Antibody Fv mutations against a helix-turn-helix domain-containing protein

A histidine near the end of a helix marks this site on the target, a helix-turn-helix domain-containing protein. It shares the helix with a lysine, a methionine and a tyrosine, and an arginine-rich stretch of strand and loop lies nearby. The binder is an antibody Fv. Every complex here is modelled, and every binding outcome is a prediction drawn from those models, with nothing measured.

Target sequence: MSGSKGSLGEVRFLTVAEVAAIMRVSKMTVYRMVHSGTLPAIRVGRSYRVPERAVHDYLREAFVEAG

Starting Fv: VH: QVQLPESGPRLVKPSETLSLTCSVSGESISSSPPPWTWIRQHPGKGLEWIGNIITGGNTDYSPSLKTRLTISIDTSKNQFYLRLNSATAADTAVYYCARTIIDDSDDDEIYEAIGVWGQGTTVTVSS VL: DIVMTQSPLSLPVTPGEPASISCRSSQSLVDSNGNNLLDWYLQKPGQSPQLLIYLVSKRASGVPDRFSGSGSGTYFTLKISRVEAEDVGVYYCMQDYSISPTFGQGTKVEIK

Structure prediction before any mutation:
């Protein structure tokens, strides 16, 4: 999403589906990562929201290990 | 089959701590979809959700119990726990532990429901 | 907290006849995806509660198709098309919209 809303705000939160799309994994994989503590999340009602920064940090670390 | 026996003292004195254990068998709580949940049922009354915990340790608590409530998990023992401080007669109830089932059919969200319940254990708070 | 109100609180039935239970929430249960976060449970005499219906209308595993759910927003209905003796017990609706789920007060279904 090129319009990262100029994340001029400090924190943007993503749904499980949005994280799954970014990471190219299933929603179920993201759900399990949240519940294991691999990705941080907050709840909005009963839904999970993951900080965009956390997804970026995870991918950056995974990229470094693969490279 | 997943089973969720609850255990702990059946009689608790007022002002003491109510402590219960849910022993999960038939699956590992490390690999099962959370949340792990406590619910209670007061005598002659309906059901009240107490709170839940996910494997990573985050909890959600009923606002009415929050100040007295701790839910914890020990994945090595395949158990999770309820601790309710400063018990009163109003805490007399049947206590259930429960496991979430999930529905992944929606494009945008994963939905949860309380699908597997323990048999319940009665706790009486009385002098 | 979201208050869940069931009607009727007691429902005597004759086997073979339909039954209907309503559940009303103090606020809308519709999430941002258009799904309503309303579940139904049955507690048979002497047993733990069991999940019947979730997301308004989805039957849990093993639940007979004589049970159906409908509704949206703040008003929901559980229907049993033909009551059987094994259907006796207390039925509860529950909202799972807020972080703190809440149950209705229950509807006791019993044979006349």
């Amino acid at each position: 999403m090129s319009g990262s809303k100029g994340s001029l705000g400090e924190v943007r939160f993503l749904t499980v589906a949005e994280v799954a799309a970014i990471m190219r994994v299933s929603k179920m994989t993201v759900y399990r990562m949240v519940h294991s503590g691999t990705l941080p999340a907050i709840r909005v009602g009963r839904s999970y929201r993951v900080p965009e920064r956390a997804v970026h940090d995870y991918l950056r670390e995974a990229f470094v290990e693969a490279g | 089959q997943v089973q969720l026996p609850e255990s702990g003292p059946r009689l608790v004195k007022p002002s003491e701590t109510l402590s219960l254990t849910c022993s999960v068998s038939g699956e590992s709580i490390s690999s099962s979809p959370p949340p792990w949940t406590w619910i209670r049922q007061h005598p002659g009354k309906g059901l009240e959700w107490i709170g839940n915990i996910i494997t990573g340790g985050n909890t959600d608590y009923s606002p009415s119990l929050k100040t007295r409530l701790t839910i914890s998990i020990d994945t090595s023992k395949n158990q999770f726990y309820l601790r309710l401080n400063s018990a009163t007669a109003a805490d007399t109830a049947v206590y259930y532990c429960a496991r979430t089932i999930i529905d992944d059919s929606d494009d945008d969200e994963i939905y949860e429901a309380i699908g597997v319940w323990g048999q319940g254990t009665t706790v009486t708070v009385s002098s | 907290d979201i208050v869940m109100t069931q009607s009727p609180l007691s429902l005597p039935v004759t086997p073979g006849e339909p039954a209907s239970i309503s559940c009303r929430s103090s606020q809308s249960l519709v999430d941002s995806n258009g799904n309503n976060l309303l579940d139904w449970y049955l507690q048979k005499p002497g047993q733990s509660p069991q999940l019947l219906i979730y997301l308004v209308s989805k039957r849990a595993s093993g639940v007979p198709d004589r049970f159906s759910g409908s509704g949206s927003g703040t008003y929901f209905t559980l229907k049993i098309s033909r009551v059987e003796a094994e259907d006796v017990g207390v039925y509860y609706c529950m909202q799972d919209y807020s972080i703190s789920p809440t149950f209705g007060q229950g509807t006791k279904v019993e044979i006349k």

Numbering runs sequentially along each chain. Binder residues are labelled VH or VL, and unlabelled residues belong to the target. At the start, CDR-H1 and CDR-H2 gather around His35, and CDR-H3 covers Lys27, Met28 and Tyr31. CDR-L3 meets Arg43 and Arg46, and acidic binder residues form salt bridges with Lys27, Arg43, Arg46 and Arg49. The starting Fv is the first lead, and each design is made from and compared with the current lead.

Design 1. With asparagine in place of VH Gly56, in CDR-H2, predicted affinity for the target is maintained. Glycine makes a backbone-to-backbone hydrogen bond with His35. Asparagine keeps it, adds a hydrogen bond to the His35 backbone and rests against His35 and Ser36. However, VH Asn52 loses its hydrogen bond to Arg46, which may cancel the gain. The lead is unchanged.

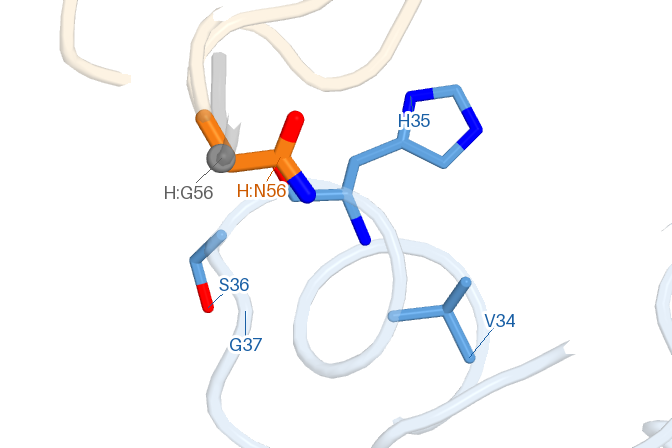
Asparagine in place of VH Gly56 beside target Val34, His35, Ser36 and Gly37, with the old side chain gray, the new one orange and target residues blue. Dashes in these pictures mark polar contacts in a single prediction; only those that persist from model to model count as bonds in the text.

Design 2. Should the binder carry asparagine in place of VH Asp107, serine in place of VH Ile110 and arginine in place of VL Tyr97, its predicted affinity will fall sharply. The model finds no reliable placement, so the new contacts are unknown. In the lead, VH Ile110 of CDR-H3 lies against Lys27, Met28 and Tyr31, while VH Asp107 and VL Tyr97 only graze the target. Serine gives up a nonpolar surface, and arginine brings positive charge near Arg46. Either could hurt, but no mutation is isolated, and none is kept.

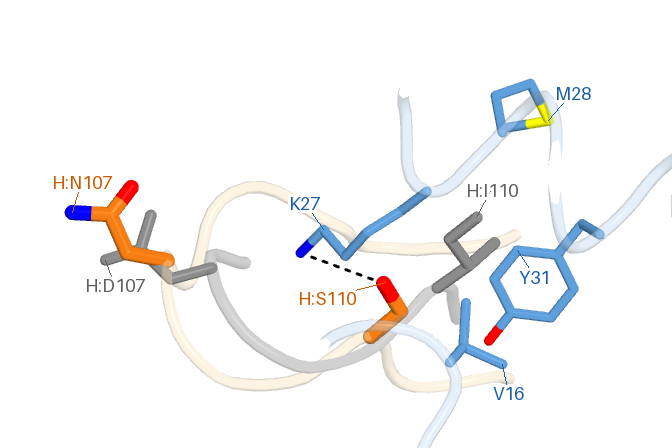
Serine in place of VH Ile110 and asparagine in place of VH Asp107, with target Val16, Lys27, Met28 and Tyr31.

Design 3. Here is the takeaway for valine in place of VH Ile54, valine in place of VH Asp104 and serine in place of VL Tyr97: predicted binding deteriorates severely. No trustworthy complex emerges. In the lead, VH Ile54 leans on His35, and VH Asp104 holds Lys27 through a salt bridge and a backbone hydrogen bond. Valine cannot pair with the lysine's charge, a plausible cost, though the shorter side chains at VH 54 and VL 97 may also contribute. The current lead stays.

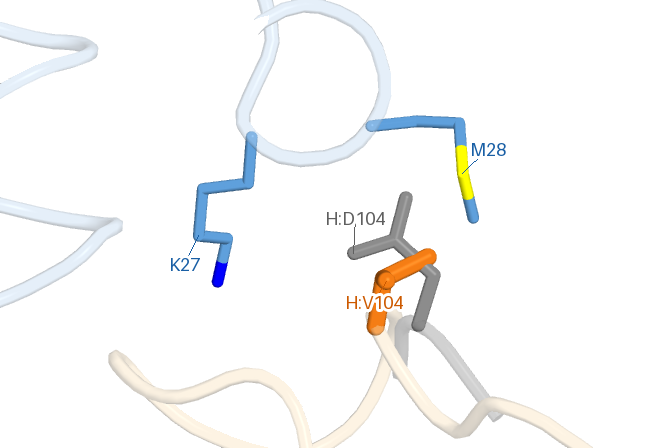
Valine in place of VH Asp104, with target Lys27 and Met28.

Design 4. Per the model, tyrosine in place of VH Pro34, in CDR-H1, probably boosts affinity for the target. Proline brushes Tyr31 and His35, and tyrosine brushes only His35, so the contacts do not explain the gain. Removing one of three consecutive prolines might let the loop settle differently. This design becomes the current lead.

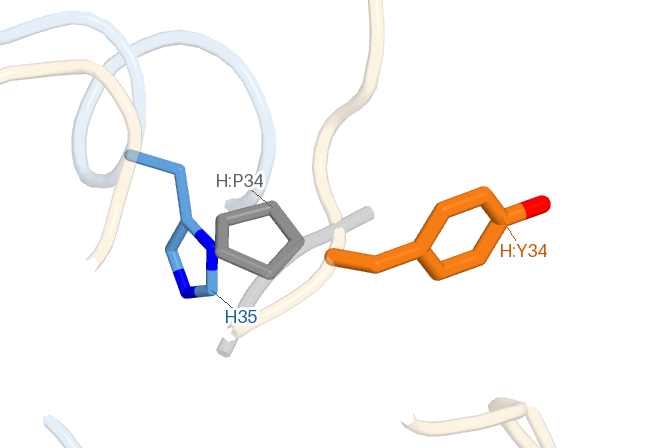
Tyrosine in place of VH Pro34, with target His35.

Design 5. Given proline in place of VH Asp107, in CDR-H3, predicted binding stays level. Both residues sit at the fringe of the interface, just within reach of Ala17 and Lys27. The aspartate makes no salt bridge there, which may be why its charge is dispensable. The mutation is not kept.

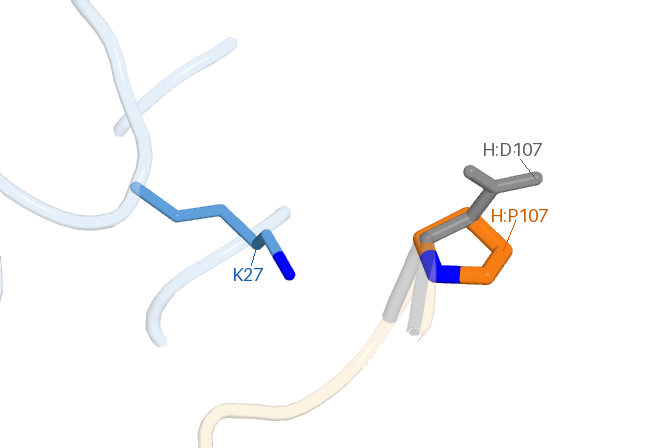
Proline in place of VH Asp107, with target Lys27.

Design 6. With methionine in place of VL Asp96, in CDR-L3, modelled engagement with the target likely intensifies. Aspartate lies against Arg46 and forms a salt bridge with it. Methionine gives up the bridge but keeps the close contact, and VL Pro101 now meets Arg46 too. Arginine has a hydrocarbon stem and a flat face that suit nonpolar neighbours. With VH Glu112 still pairing with its charge, such cover may be worth more than another acid. The design takes over as the current lead.

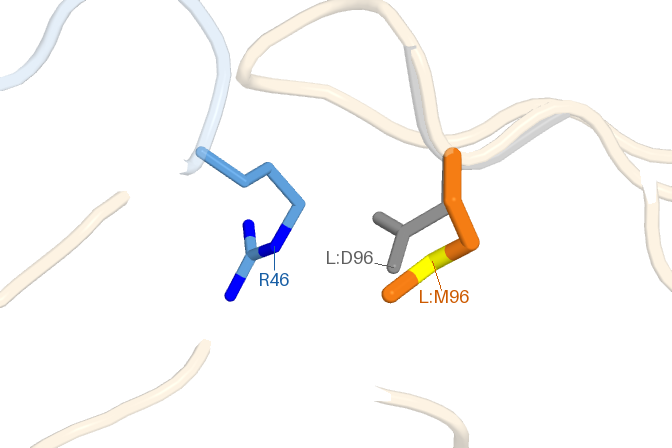
Methionine in place of VL Asp96, with target Arg46.

Design 7. With glutamine in place of VH Pro33, arginine in place of VH Asp107 and phenylalanine in place of VH Glu112, predicted affinity decreases greatly. The model cannot place this Fv with confidence. In the lead, VH Pro33 nestles against Met28, Tyr31 and Arg32, with a backbone hydrogen bond to His35. VH Glu112 hydrogen-bonds to Tyr31 and pairs with Arg43 and Arg46. The design replaces both well-connected residues and adds positive charge near Lys27, so the loss cannot be assigned to one mutation. All are dropped.

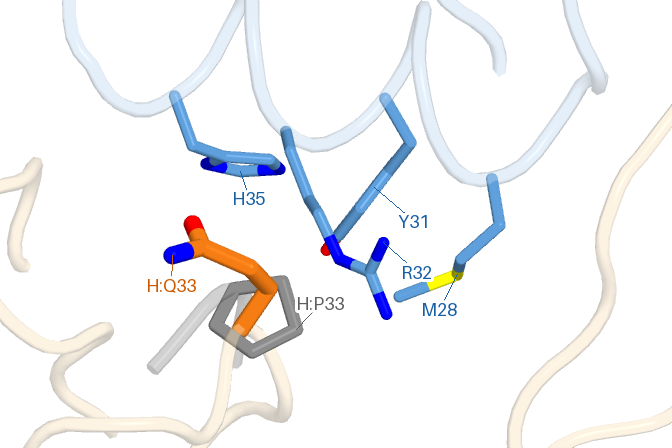
Glutamine in place of VH Pro33, with target Met28, Tyr31, Arg32 and His35.

Design 8. Should the current lead, now bearing VH Tyr34 and VL Met96, carry asparagine in place of VH Gly56, its predicted affinity will hold steady. The backbone bond to His35 persists. Asparagine also hydrogen-bonds to the Val34 backbone and lies along His35, Ser36 and Gly37. An amide suits the exposed backbone at a helix end, yet these extra contacts bring no clear computed benefit. Glycine stays.

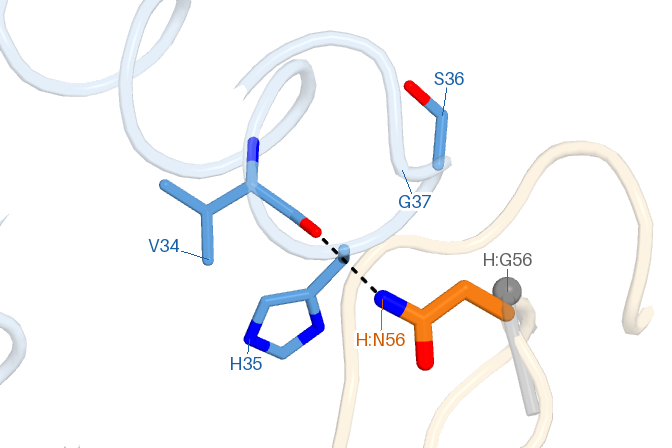
Asparagine in place of VH Gly56, with target Val34, His35, Ser36 and Gly37.

Design 9. The takeaway for isoleucine in place of VL Tyr97, in CDR-L3, is that predicted binding holds steady. Either side chain only skims Gly45 and Arg46 in the target's loop. The aromatic ring and hydroxyl appear unnecessary, although this does not show that the earlier arginine or serine is harmless. The lead is unchanged.

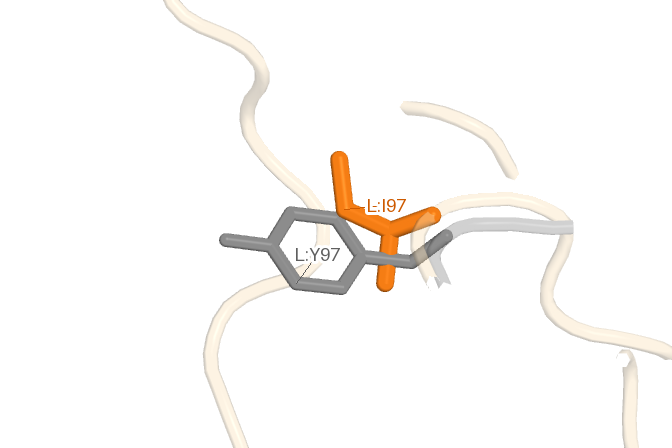
Isoleucine in place of VL Tyr97, with no target residue close enough to be drawn.

Design 10. Per the model, phenylalanine in place of VH Tyr34 probably does not alter affinity. Both rings make only glancing contact with His35. The advantage over the original proline therefore seems independent of the hydroxyl, and may come from the ring or from a freer backbone. Tyrosine is retained.

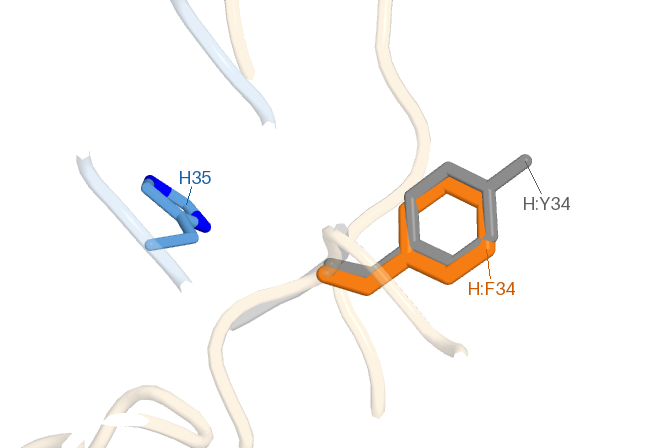
Phenylalanine in place of VH Tyr34, with target His35.

Design 11. Given methionine in place of VH Ile110, computed binding stays level. Methionine covers Lys27, Met28 and Tyr31 as isoleucine does, though VL Pro101 loses its contact with Arg46. This patch of helix seems to accept a sizeable nonpolar side chain whether branched or straight. The current lead keeps isoleucine.

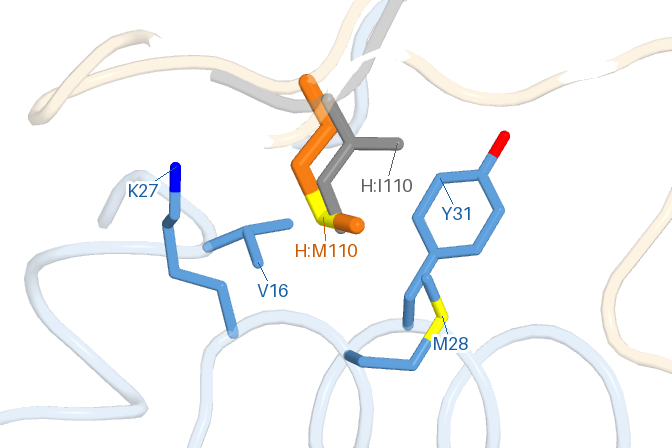
Methionine in place of VH Ile110, with target Val16, Lys27, Met28 and Tyr31.

Design 12. With asparagine in place of VH Ser31, in CDR-H1, predicted engagement likely remains steady. Each of these small polar residues has only marginal contact with Arg32, so the exchange has little to gain or lose. It is not carried forward.

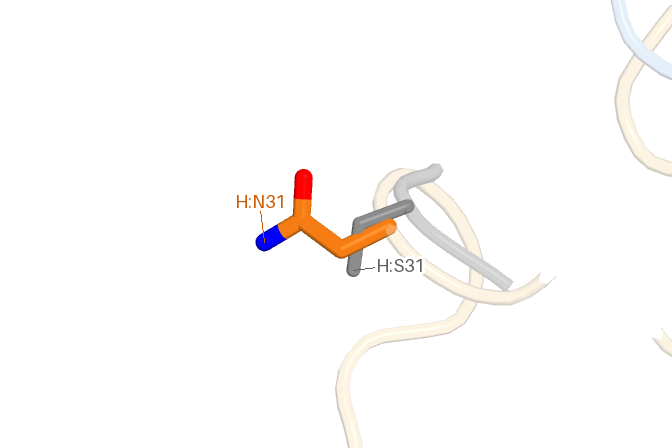
Asparagine in place of VH Ser31, with no target residue close enough to be drawn.

Design 13. With alanine in place of VH Pro35, tyrosine in place of VH Asp104 and valine in place of VH Ile110, predicted affinity decreases steeply. The Fv shifts on the target. Proline rests on His35, whereas alanine finds no stable contact. VH Tyr104 abandons the aspartate's bonds to Lys27, lying against Met28, Tyr31 and His35 and hydrogen-bonding to the histidine. VH Val110 leaves Lys27 and Met28, touching Tyr31 and Tyr48 and bonding backbone to backbone with Arg46. VL Met96 and VL Ser98 gain backbone hydrogen bonds with Arg46, but VH Pro33 loses Met28, Tyr31 and Arg32. The new contacts apparently cannot replace the original hold on the helix, whichever mutation drives the shift. The current lead stays.

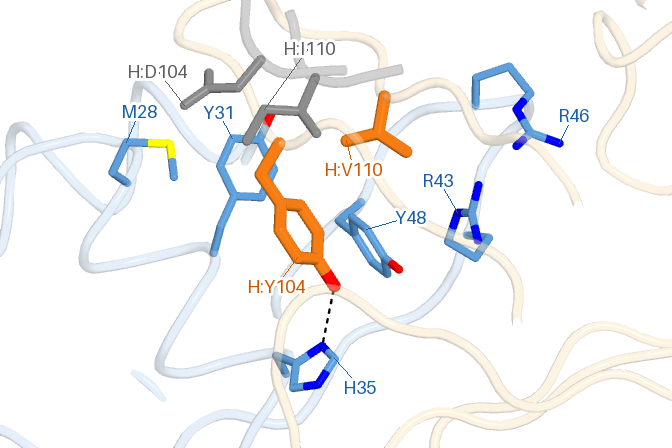
Valine in place of VH Ile110 and tyrosine in place of VH Asp104, with the old binder laid onto the new pose and target Met28, Tyr31, His35, Arg43, Arg46 and Tyr48 drawn.

Design 14. Should the binder carry threonine in place of VH Pro35, asparagine in place of VH Gly56 and proline in place of VH Asp107, its predicted affinity will rise greatly. Threonine only grazes His35 and Arg46, where proline sat firmly on His35. VH Asn56 keeps the backbone bond to His35, adds one to the Val34 backbone and lines His35, Ser36 and Gly37. VH Pro107 remains peripheral. Elsewhere, VH Pro33 now presses on His35, VH Thr55 hydrogen-bonds to its backbone and VH Asp104 reaches Met28, while VH Ile102 loses Tyr31. The binder seems to close more snugly around the helix end. Asparagine and proline are each neutral alone in earlier designs, but threonine is never tested alone, so the credit belongs to the combination. It becomes the current lead.

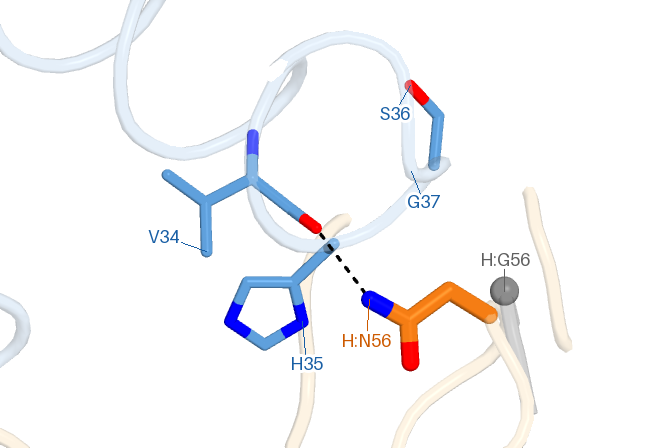
Asparagine in place of VH Gly56, with target Val34, His35, Ser36 and Gly37.

Design 15. For aspartate in place of VH Glu112, in CDR-H3, the takeaway is that predicted binding holds steady. In the current lead, glutamate lies against Tyr31 and hydrogen-bonds to it, no longer showing its earlier salt bridges. The shorter aspartate hardly reaches Tyr31, but VH Ile102 regains contact with that residue, perhaps compensating. Glutamate is retained.

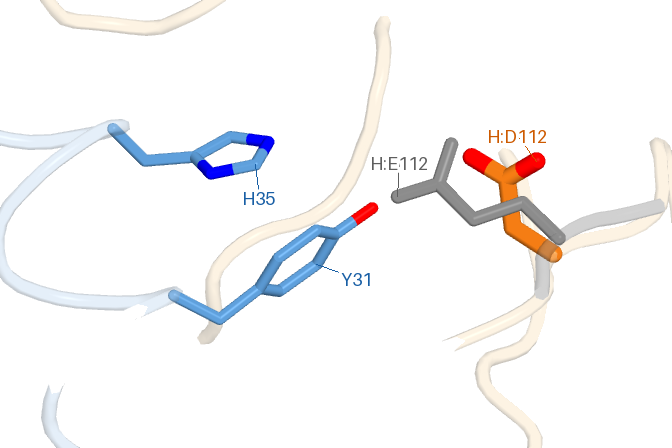
Aspartate in place of VH Glu112, with target Tyr31 and His35.

Design 14 is the best overall, with a confidently modelled interface and far stronger predicted binding than the start. It carries VH Tyr34, VH Thr35, VH Asn56, VH Pro107 and VL Met96.

Final Fv: VH: QVQLPESGPRLVKPSETLSLTCSVSGESISSSPYTWTWIRQHPGKGLEWIGNIITNGNTDYSPSLKTRLTISIDTSKNQFYLRLNSATAADTAVYYCARTIIDDSDPDEIYEAIGVWGQGTTVTVSS VL: DIVMTQSPLSLPVTPGEPASISCRSSQSLVDSNGNNLLDWYLQKPGQSPQLLIYLVSKRASGVPDRFSGSGSGTYFTLKISRVEAEDVGVYYCMQMYSISPTFGQGTKVEIK

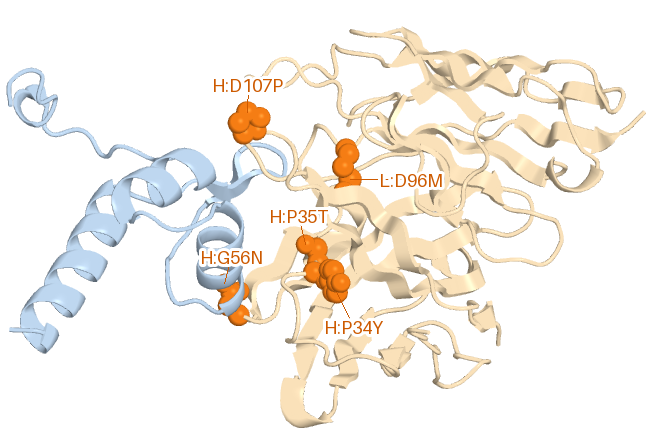
The whole final complex, with the target pale blue, the binder pale orange and side chains that differ from the start as orange spheres.

The predictions favor a binder that wraps the helix from Lys27 to Ser36. Around His35, they favor nonpolar contact from VH Pro33 and VH Ile54, with VH Thr55 and VH Asn56 hydrogen-bonding to the target's backbone. Asparagine pays off only in the design that also has VH Thr35 and VH Pro107. At VH 34, either tyrosine or phenylalanine serves, and the original proline is less favored. The Lys27, Met28 and Tyr31 patch suits isoleucine or methionine at VH 110. Lys27 is held by the acid at VH 104 and by backbone hydrogen bonds involving VH 104, 106 and 109.

On the arginine-rich side, the models pair Arg43 with VH Asp60 and surround Arg46 with VL Met96, VL Ile99 and VL Pro101, alongside a hydrogen bond from VH Asn52. Methionine outperforms aspartate at VL 96, so a basic target does not need an acid at every contact. VH 31, VH 107 and VL 97 tolerate the single mutations tried, and VH 112 accepts either acid. The predictions disfavor combinations that remove VH Asp104, shrink VH Ile110, replace VH Pro33 and VH Glu112 together, or bring arginine toward this basic surface, though each of these warnings rests on mutations made in groups.